Scientist: The target is a nuclear transport factor 2 family protein from the Terrabacteria group, possibly a single domain.

Its sequence is: MTKDEIQQRIRAIYQDILIDLKVECIDDYFATDYTQVTDHDKVDLAGFKAHLSKLKEVVEKLTVESFKDELVDERQRSVFLRYDVKVLKKDGSEGVVEVYAIFKFNEEGKLVSCRELTQESNRDVQGLGSIS

The starting minibinder is: SSRFKKWIKLVSKVAEILSEPEAKTPEELEEQQKKLNEIVELYKETLDLYAIKNYDLSTGEVEIEDPEKKKAYDEDVKEAEEAN

Structure prediction before any mutation:
Amino acid sequence: MTKDEIQQRIRAIYQDILIDLKVECIDDYFATDYTQVTDHDKVDLAGFKAHLSKLKEVVEKLTVESFKDELVDERQRSVFLRYDVKVLKKDGSEGVVEVYAIFKFNEEGKLVSCRELTQESNRDVQGLGSIS
Amino acid sequence: SSRFKKWIKLVSKVAEILSEPEAKTPEELEEQQKKLNEIVELYKETLDLYAIKNYDLSTGEVEIEDPEKKKAYDEDVKEAEEAN
């Protein structure tokens, strides 16, 4: 993957999966052997799907305006991202989660791993980086 | 310059963690998360250094939207190249 392809693919994934929570699109973007580490918790693809389904039950709206920082390694098919997620839960609570994430793609252009740390800005969104 | 040294340190840490294989043990996972936390702390120290929007680790190409910070970055790069 080129740098531009990595950048385009990550933006498509964020829009369809992380913003729009289209669980049905996960297999189009994620490898079957995908793993994700969020803070200290590791999940496989099935666990990630369950997480998104839970978010759909709890969250009214997620917003990512832009990536604050994006460092791409074309040779490793990987990217480091820093961004804020604005969260509106269905119970009316709001907040911001700051995310530092590393994504790696396989040779087919699918995500094979993510490693991230989350920083929650207030108590109203505590635990949103993992299923509340 | 000290700001450029911090930027190089940040880039080096990110490049290292991006090159690492996936953790296979809880001990490896904890070590990798500690490295990521060090990157987070370094970002908190350096957020406004150059306001780099995008950086290509393979080529060293950089995207900086603020013209004054872009100029400062280019000057620091040139100074570092001349020192070597």
């Amino acid at each position: 993957m080129t740098k531009d392809e990595i950048q385009q693919r990550i933006r498509a994934i964020y829009q369809d999966i992380l913003i729009d929570l289209k669980v049905e699109c996960i297999d189009d973007y994620f490898a079957t052997d995908y793993t994700q580490v969020t803070d200290h918790d590791k999940v496989d693809l099935a666990g990630f799907k369950a997480h998104l389904s839970k978010l759909k039950e709890v969250v009214e709206k997620l917003t990512v305006e832009s990536f604050k920082d994006e460092l791409v390694d074309e040779r490793q098919r990987s990217v480091f991202l820093r961004y804020d997620v604005k969260v509106l839960k269905k119970d009316g609570s709001e907040g911001v989660v700051e995310v530092y994430a590393i994504f790696k793609f396989n040779e087919e252009g699918k995500l094979v791993s993510c490693r991230e740390l989350t920083q929650e800005s207030n108590r109203d969104v505590q635990g949103l980086g993992s299923i509340s | 310059s000290s700001r450029f040294k911090k930027w190089i340190k940040l880039v080096s840490k990110v490049a290292e963690i991006l090159s690492e294989p996936e953790a296979k043990t809880p001990e490896e996972l904890e070590e990798q998360q500690k490295k990521l936390n060090e990157i987070v702390e370094l970002y908190k120290e350096t957020l406004d250094l150059y306001a780099i929007k995008n950086y290509d680790l393979s080529t060293g190409e950089v995207e900086i939207e603020d013209p004054e910070k872009k100029k400062a970055y280019d000057e620091d790069v040139k100074e570092a190249e001349e020192a070597n």

Where does it sit?

Colleague: Two binder helices cover the target's sheet around Leu71, Phe80, Tyr100 and Ile102, and a binder strand pairs with its edge. All structures and outcomes are predictions from a modeled interface, not measurements. Substitutions are made in the incumbent, the best binder so far; contact partners belong to the target.

Scientist: How does isoleucine 52 to valine fare with asparagine 54 to serine?

Colleague: The isoleucine grazes Lys68 and Asp69; the asparagine hydrogen-bonds to Gln7. This pair ranks far better and becomes the incumbent. Both new residues make only light contact, while binder Glu30 gains a hydrogen bond to His40. The local contacts don't explain the gain.

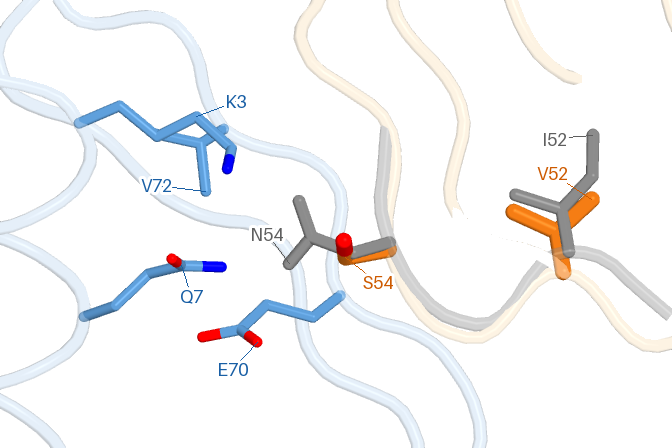
Isoleucine 52 to valine and asparagine 54 to serine (old gray, new orange), with target Lys3, Gln7 and Glu70 in blue. These views use one predicted model apiece and draw its polar contacts as dashes; a bond that most other predictions lack is treated as absent in the text.

Scientist: Binder Val11 brushes Leu71. What about valine 11 to phenylalanine?

Colleague: It comes out far behind in the prediction. The ring adds no packing, and binder Leu18 trades Ile102 and Lys104 for other partners, suggesting the bulk nudges the helix.

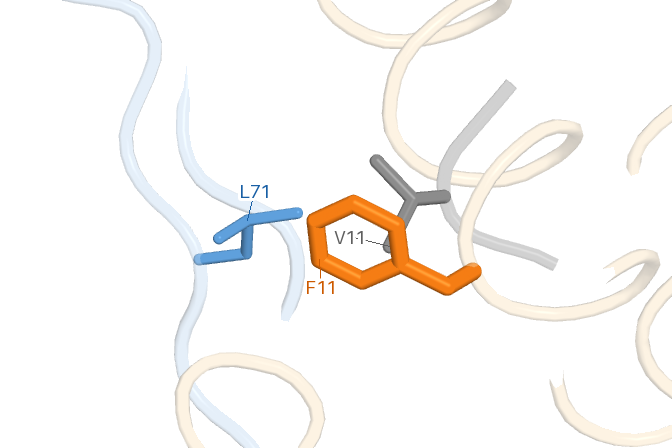
Valine 11 to phenylalanine, beside target Leu71.

Scientist: And isoleucine 17 to tyrosine with glutamine 32 to threonine?

Colleague: The isoleucine lies against Ile102 and Arg115; the glutamine hydrogen-bonds to Arg115. The trial is predicted to impair binding greatly. Packing persists, but the shorter threonine loses that bond. This loss or tyrosine's bulk could be responsible.

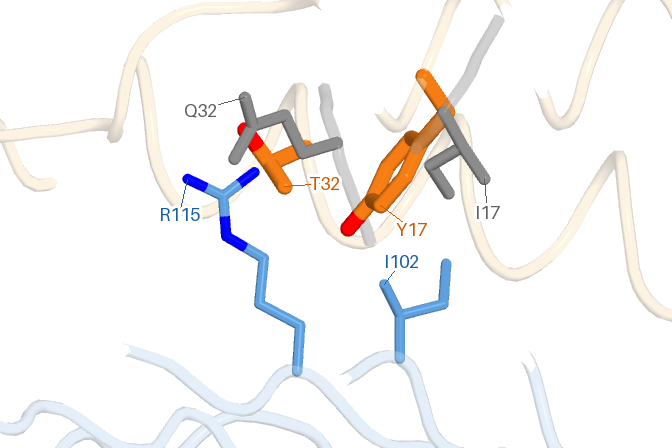
Isoleucine 17 to tyrosine and glutamine 32 to threonine, with target Ile102 and Arg115.

Scientist: What of tyrosine 43 to valine with leucine 57 to arginine?

Colleague: The tyrosine hydrogen-bonds to Asp69 and contacts Phe80, Arg82 and Tyr100. The leucine covers Leu71 through Asp73, pairing backbones with Val72. The result is far inferior by the score. Valine keeps only Arg82 and Tyr100, and arginine offers just a salt bridge to Asp73, probably poor compensation for the lost packing.

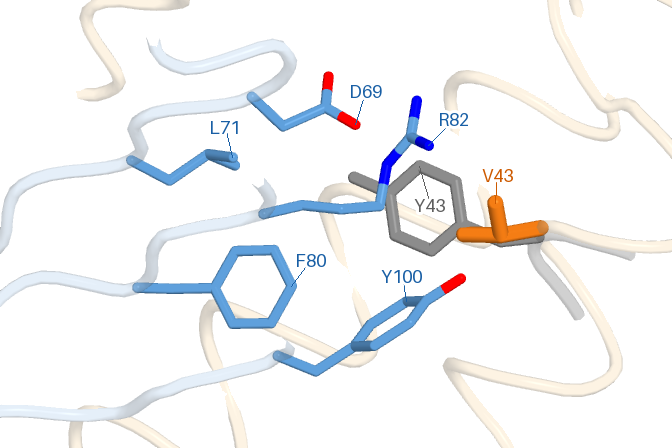
Tyrosine 43 to valine, among target Asp69, Phe80, Arg82 and Tyr100.

Scientist: Valine 52 to alanine, plus lysine 53 to arginine?

Colleague: The valine skims Lys68 and Asp69, and the lysine pairs backbones with Glu70. The ranking hardly moves, so the incumbent stays. Arginine loses that pairing while alanine makes backbone bonds to Lys68, Asp69 and Glu70, perhaps an even exchange.

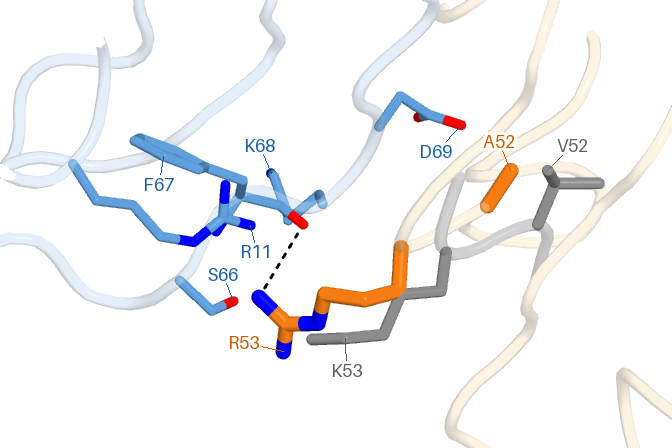
Valine 52 to alanine and lysine 53 to arginine, near target Arg11, Lys68 and Asp69.

Scientist: How about glutamine 32 to arginine with serine 54 to aspartate?

Colleague: The glutamine bonds to Arg115; the serine lightly touches Lys3, Gln7 and Glu70. Together the substitutions are predicted to destabilize the complex. Aspartate gains a Lys3 salt bridge and a Gln7 hydrogen bond, but arginine finds no lasting partner, possibly repelled by Arg115.

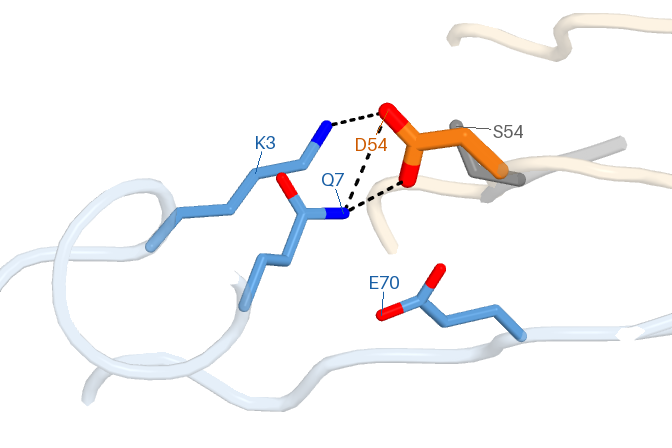
Serine 54 to aspartate, with target Lys3, Gln7 and Glu70.

Scientist: What does leucine 18 to phenylalanine do?

Colleague: The leucine rests against Ser78, Phe80 and Ile102, its backbone bonded to Lys104. The substitution is predicted to improve binding and is carried forward. Phenylalanine keeps those contacts and adds Asp73 and Val79, while binder Trp7 and Leu10 settle onto Leu71. The larger nonpolar ring probably fills this patch more fully.

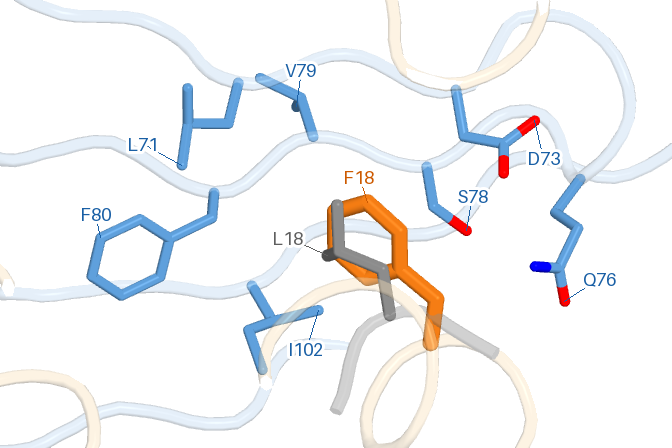
Leucine 18 to phenylalanine, among target Asp73, Ser78, Val79, Phe80 and Ile102.

Scientist: And serine 19 to threonine with valine 52 to isoleucine?

Colleague: The serine grazes Gln76 and Lys104, the valine Asp69. The prediction is essentially level, and neither is kept. Threonine leans on Gln76 and isoleucine stays peripheral. Tolerating isoleucine again hints that binder Ser54 matters more in the first trial, though no variant isolates it.

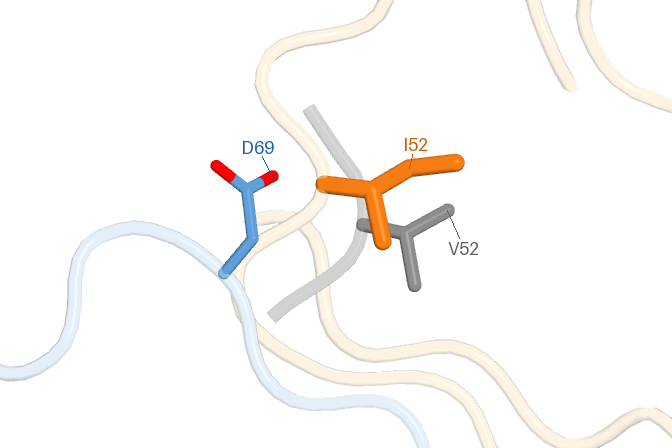
Valine 52 to isoleucine, beside target Asp69.

Scientist: Binder Asn37 sits against Leu117. What about asparagine 37 to phenylalanine?

Colleague: That ranks worse. The ring finds no additional partner, and binder Trp7 and Leu10 leave Leu71, so its bulk may disturb packing elsewhere.

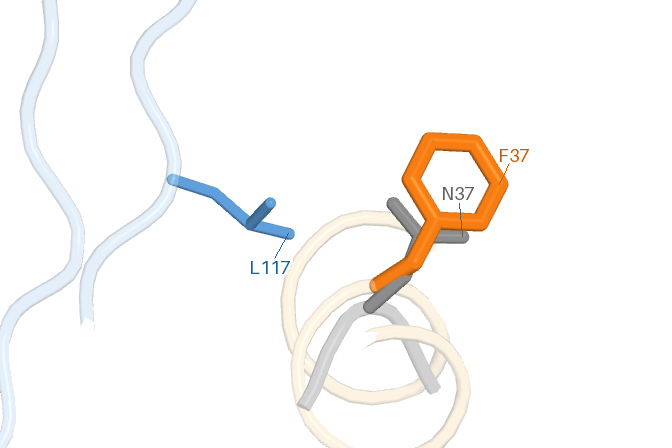
Asparagine 37 to phenylalanine, beside target Leu117.

Scientist: Glutamine 33 to arginine?

Colleague: The glutamine touches Val37 and hydrogen-bonds to the backbones of Asp39 and Glu116. Arginine is inferior by the score. It lies against His40 and Leu117 without those bonds, suggesting the site prefers an amide, which can both donate and accept.

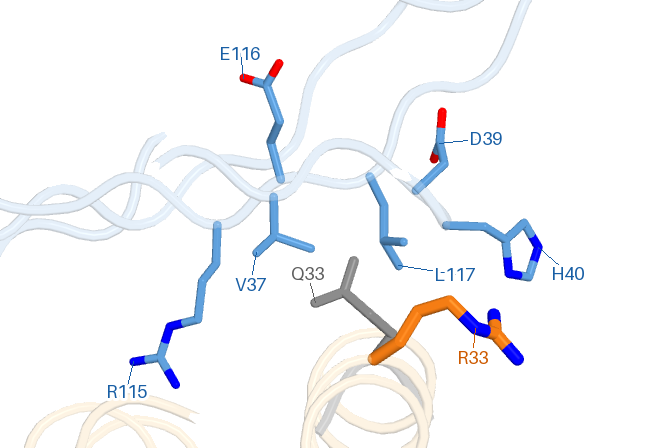
Glutamine 33 to arginine, with target Asp39, His40, Glu116 and Leu117.

Scientist: What happens with glutamate 22 to lysine and aspartate 56 to proline?

Colleague: The glutamate forms a salt bridge with Lys42; the aspartate contacts Lys3 and sits near the like charges of Asp73 and Glu74. The pair is predicted to destabilize the complex severely. The binder shifts, lysine pairs with Asp39 and Glu120, and proline scarcely reaches Val72. Charge reversal or proline's constrained backbone in the strand could drive the shift.

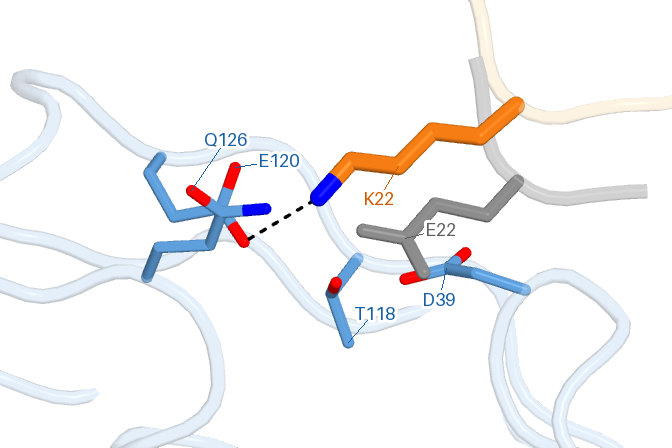
Glutamate 22 to lysine near target Asp39 and Glu120, with the old binder overlaid on the new pose.

Scientist: And glutamate 41 to leucine with aspartate 56 to leucine?

Colleague: This glutamate has no persistent partner, while the aspartate touches Lys3 and Glu74. The variant ranks far worse. Neither leucine engages the target. Aspartate may be useful despite its acidic neighbors, although the two effects can't be separated.

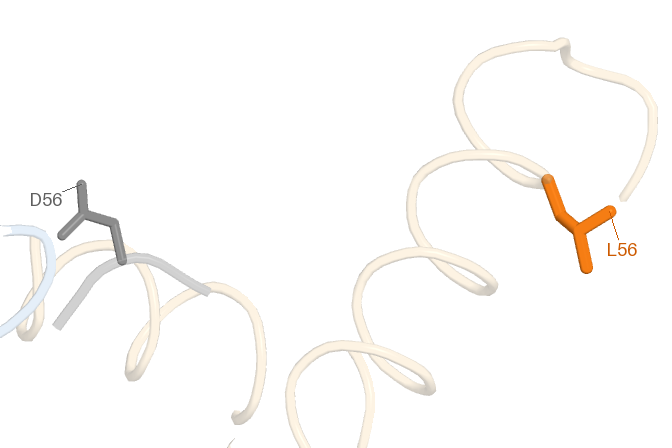
Aspartate 56 to leucine, with the old binder overlaid on the new pose and no target residue near enough to draw.

Scientist: How does isoleucine 17 to tyrosine fare with phenylalanine 18 to histidine?

Colleague: The isoleucine contacts Ile102 and Arg115, and the phenylalanine covers the patch around Phe80. In the prediction, this falls far behind. Tyrosine keeps the same partners; histidine hydrogen-bonds to Ser78 but loses Asp73 and Phe80. A polar ring may suit the patch poorly, though tyrosine now appears in two large setbacks.

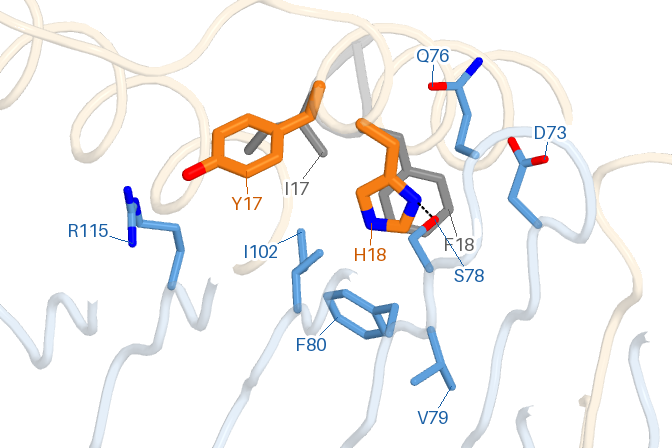
Isoleucine 17 to tyrosine and phenylalanine 18 to histidine, with target Ser78, Phe80, Ile102 and Arg115.

Scientist: Valine 14 to methionine, together with valine 52 to tryptophan?

Colleague: The first rests on Leu71; the second brushes Asp69. By the score, the combination is far inferior. Methionine adds Phe80 and tryptophan covers Asp69 and Leu71, but binder Trp7 and Leu10 lose Leu71, and binder Leu36 loses Phe80. The larger residues may displace existing packing.

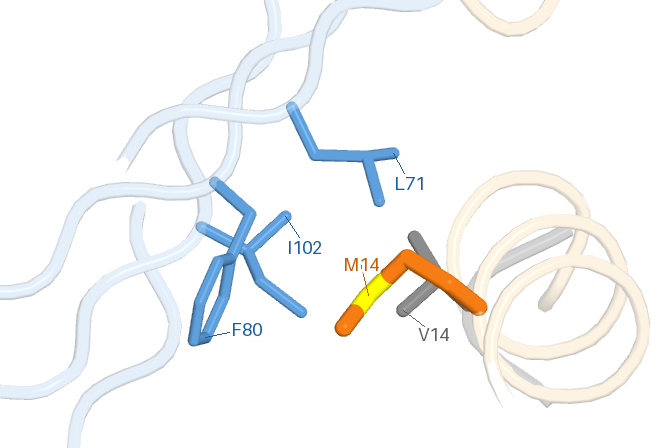
Valine 14 to methionine, with target Leu71, Phe80 and Ile102.

Scientist: What about phenylalanine 18 to glutamine with glutamate 30 to isoleucine?

Colleague: The ring's partners include Val79 and Phe80, and the glutamate hydrogen-bonds to His40. These substitutions are predicted to impair binding sharply. Glutamine bonds to Ser78 and the Leu71 backbone but gives up Asp73, Val79 and Phe80, while isoleucine loses His40. New hydrogen bonds apparently can't cover those losses.

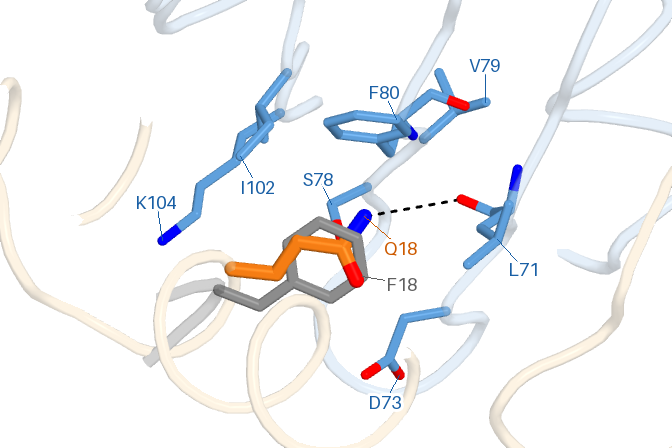
Phenylalanine 18 to glutamine, among target Leu71, Ser78, Phe80 and Ile102.

Scientist: And leucine 36 to phenylalanine with valine 52 to asparagine?

Colleague: The leucine nestles among Phe80, Ile102 and Arg115 through Leu117; the valine skims Asp69. This trial ranks much worse. Phenylalanine adds Tyr100 and Ala101, and asparagine pairs backbones with Lys68, but binder Gln33 loses its Glu116 bond. The ring may crowd a well-filled site, though asparagine could contribute.

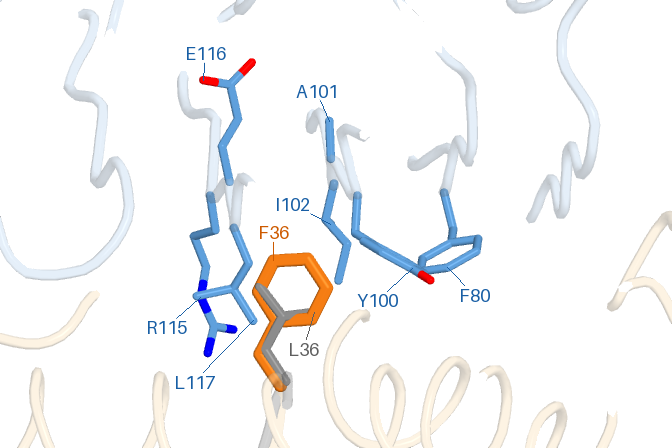
Leucine 36 to phenylalanine, among target Phe80, Tyr100, Ile102 and Leu117.

Scientist: Binder Ile17 touches Ile102 and Arg115. What does isoleucine 17 to valine do?

Colleague: Predicted binding is about unchanged, and the incumbent stays. Valine keeps only Ile102, suggesting the Arg115 contact is dispensable here.

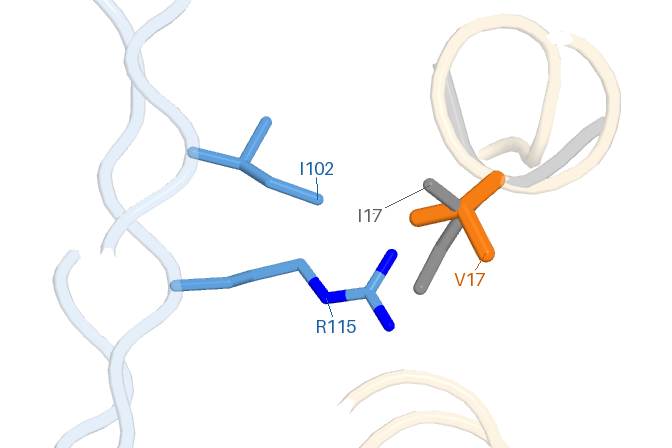
Isoleucine 17 to valine, with target Ile102 and Arg115.

Scientist: And serine 19 to threonine alone?

Colleague: The serine just reaches Gln76 and Lys104. The variant roughly ties with the incumbent and isn't kept. Threonine and binder Phe18 both settle against Gln76, a contact that seems to add little.

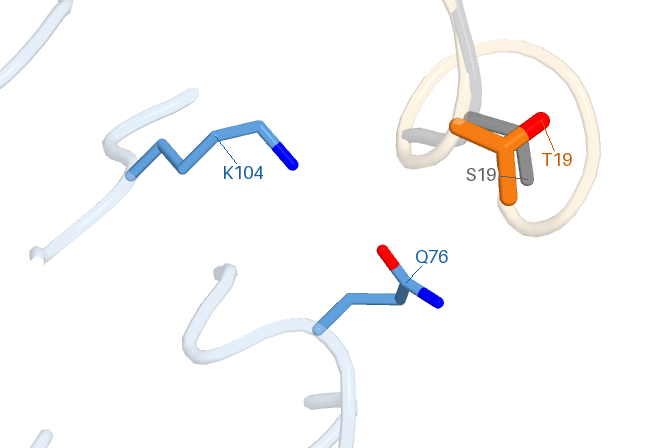
Serine 19 to threonine, with target Gln76 and Lys104.

Scientist: Which design ranks best overall?

Colleague: The one combining isoleucine 52 to valine, asparagine 54 to serine and leucine 18 to phenylalanine. It comes out far ahead of the start, with a confidently predicted interface.

Its sequence is: SSRFKKWIKLVSKVAEIFSEPEAKTPEELEEQQKKLNEIVELYKETLDLYAVKSYDLSTGEVEIEDPEKKKAYDEDVKEAEEAN

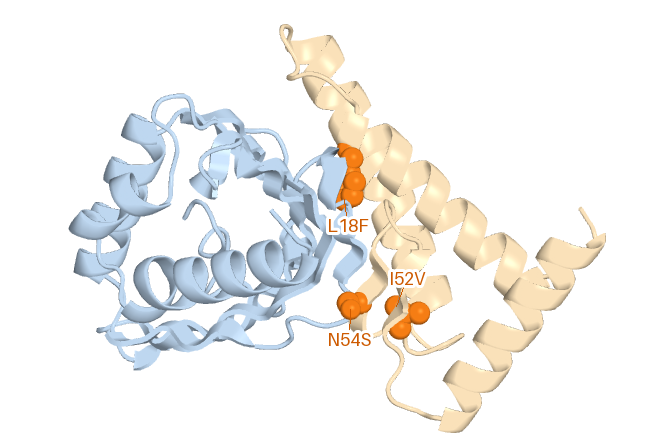
The final complex, target pale blue and binder pale orange, with side chains that differ from the start as orange spheres.

Scientist: What does this target want from a binder?

Colleague: The predictions favor closely fitted nonpolar packing across its sheet. The clearest case is binder Phe18 against Val79, Phe80 and Ile102. Beside it, binder position 17 accepts isoleucine or valine. Paired trials also suggest keeping binder Leu36, Tyr43 and Leu57.

Around that core, they favor binder Gln33 for bonding to the target's backbone, and a strand paired with Glu70 and Val72. Less certainly, they favor polar binder residues Glu22, Glu30, Gln32, Ser54 and Asp56.

They disfavor phenylalanine at binder positions 11 and 37, arginine at 33, and probably polar replacements at 18 or proline in the strand. An added contact is a poor guide by itself, since several variants gain one, lose others and rank worse.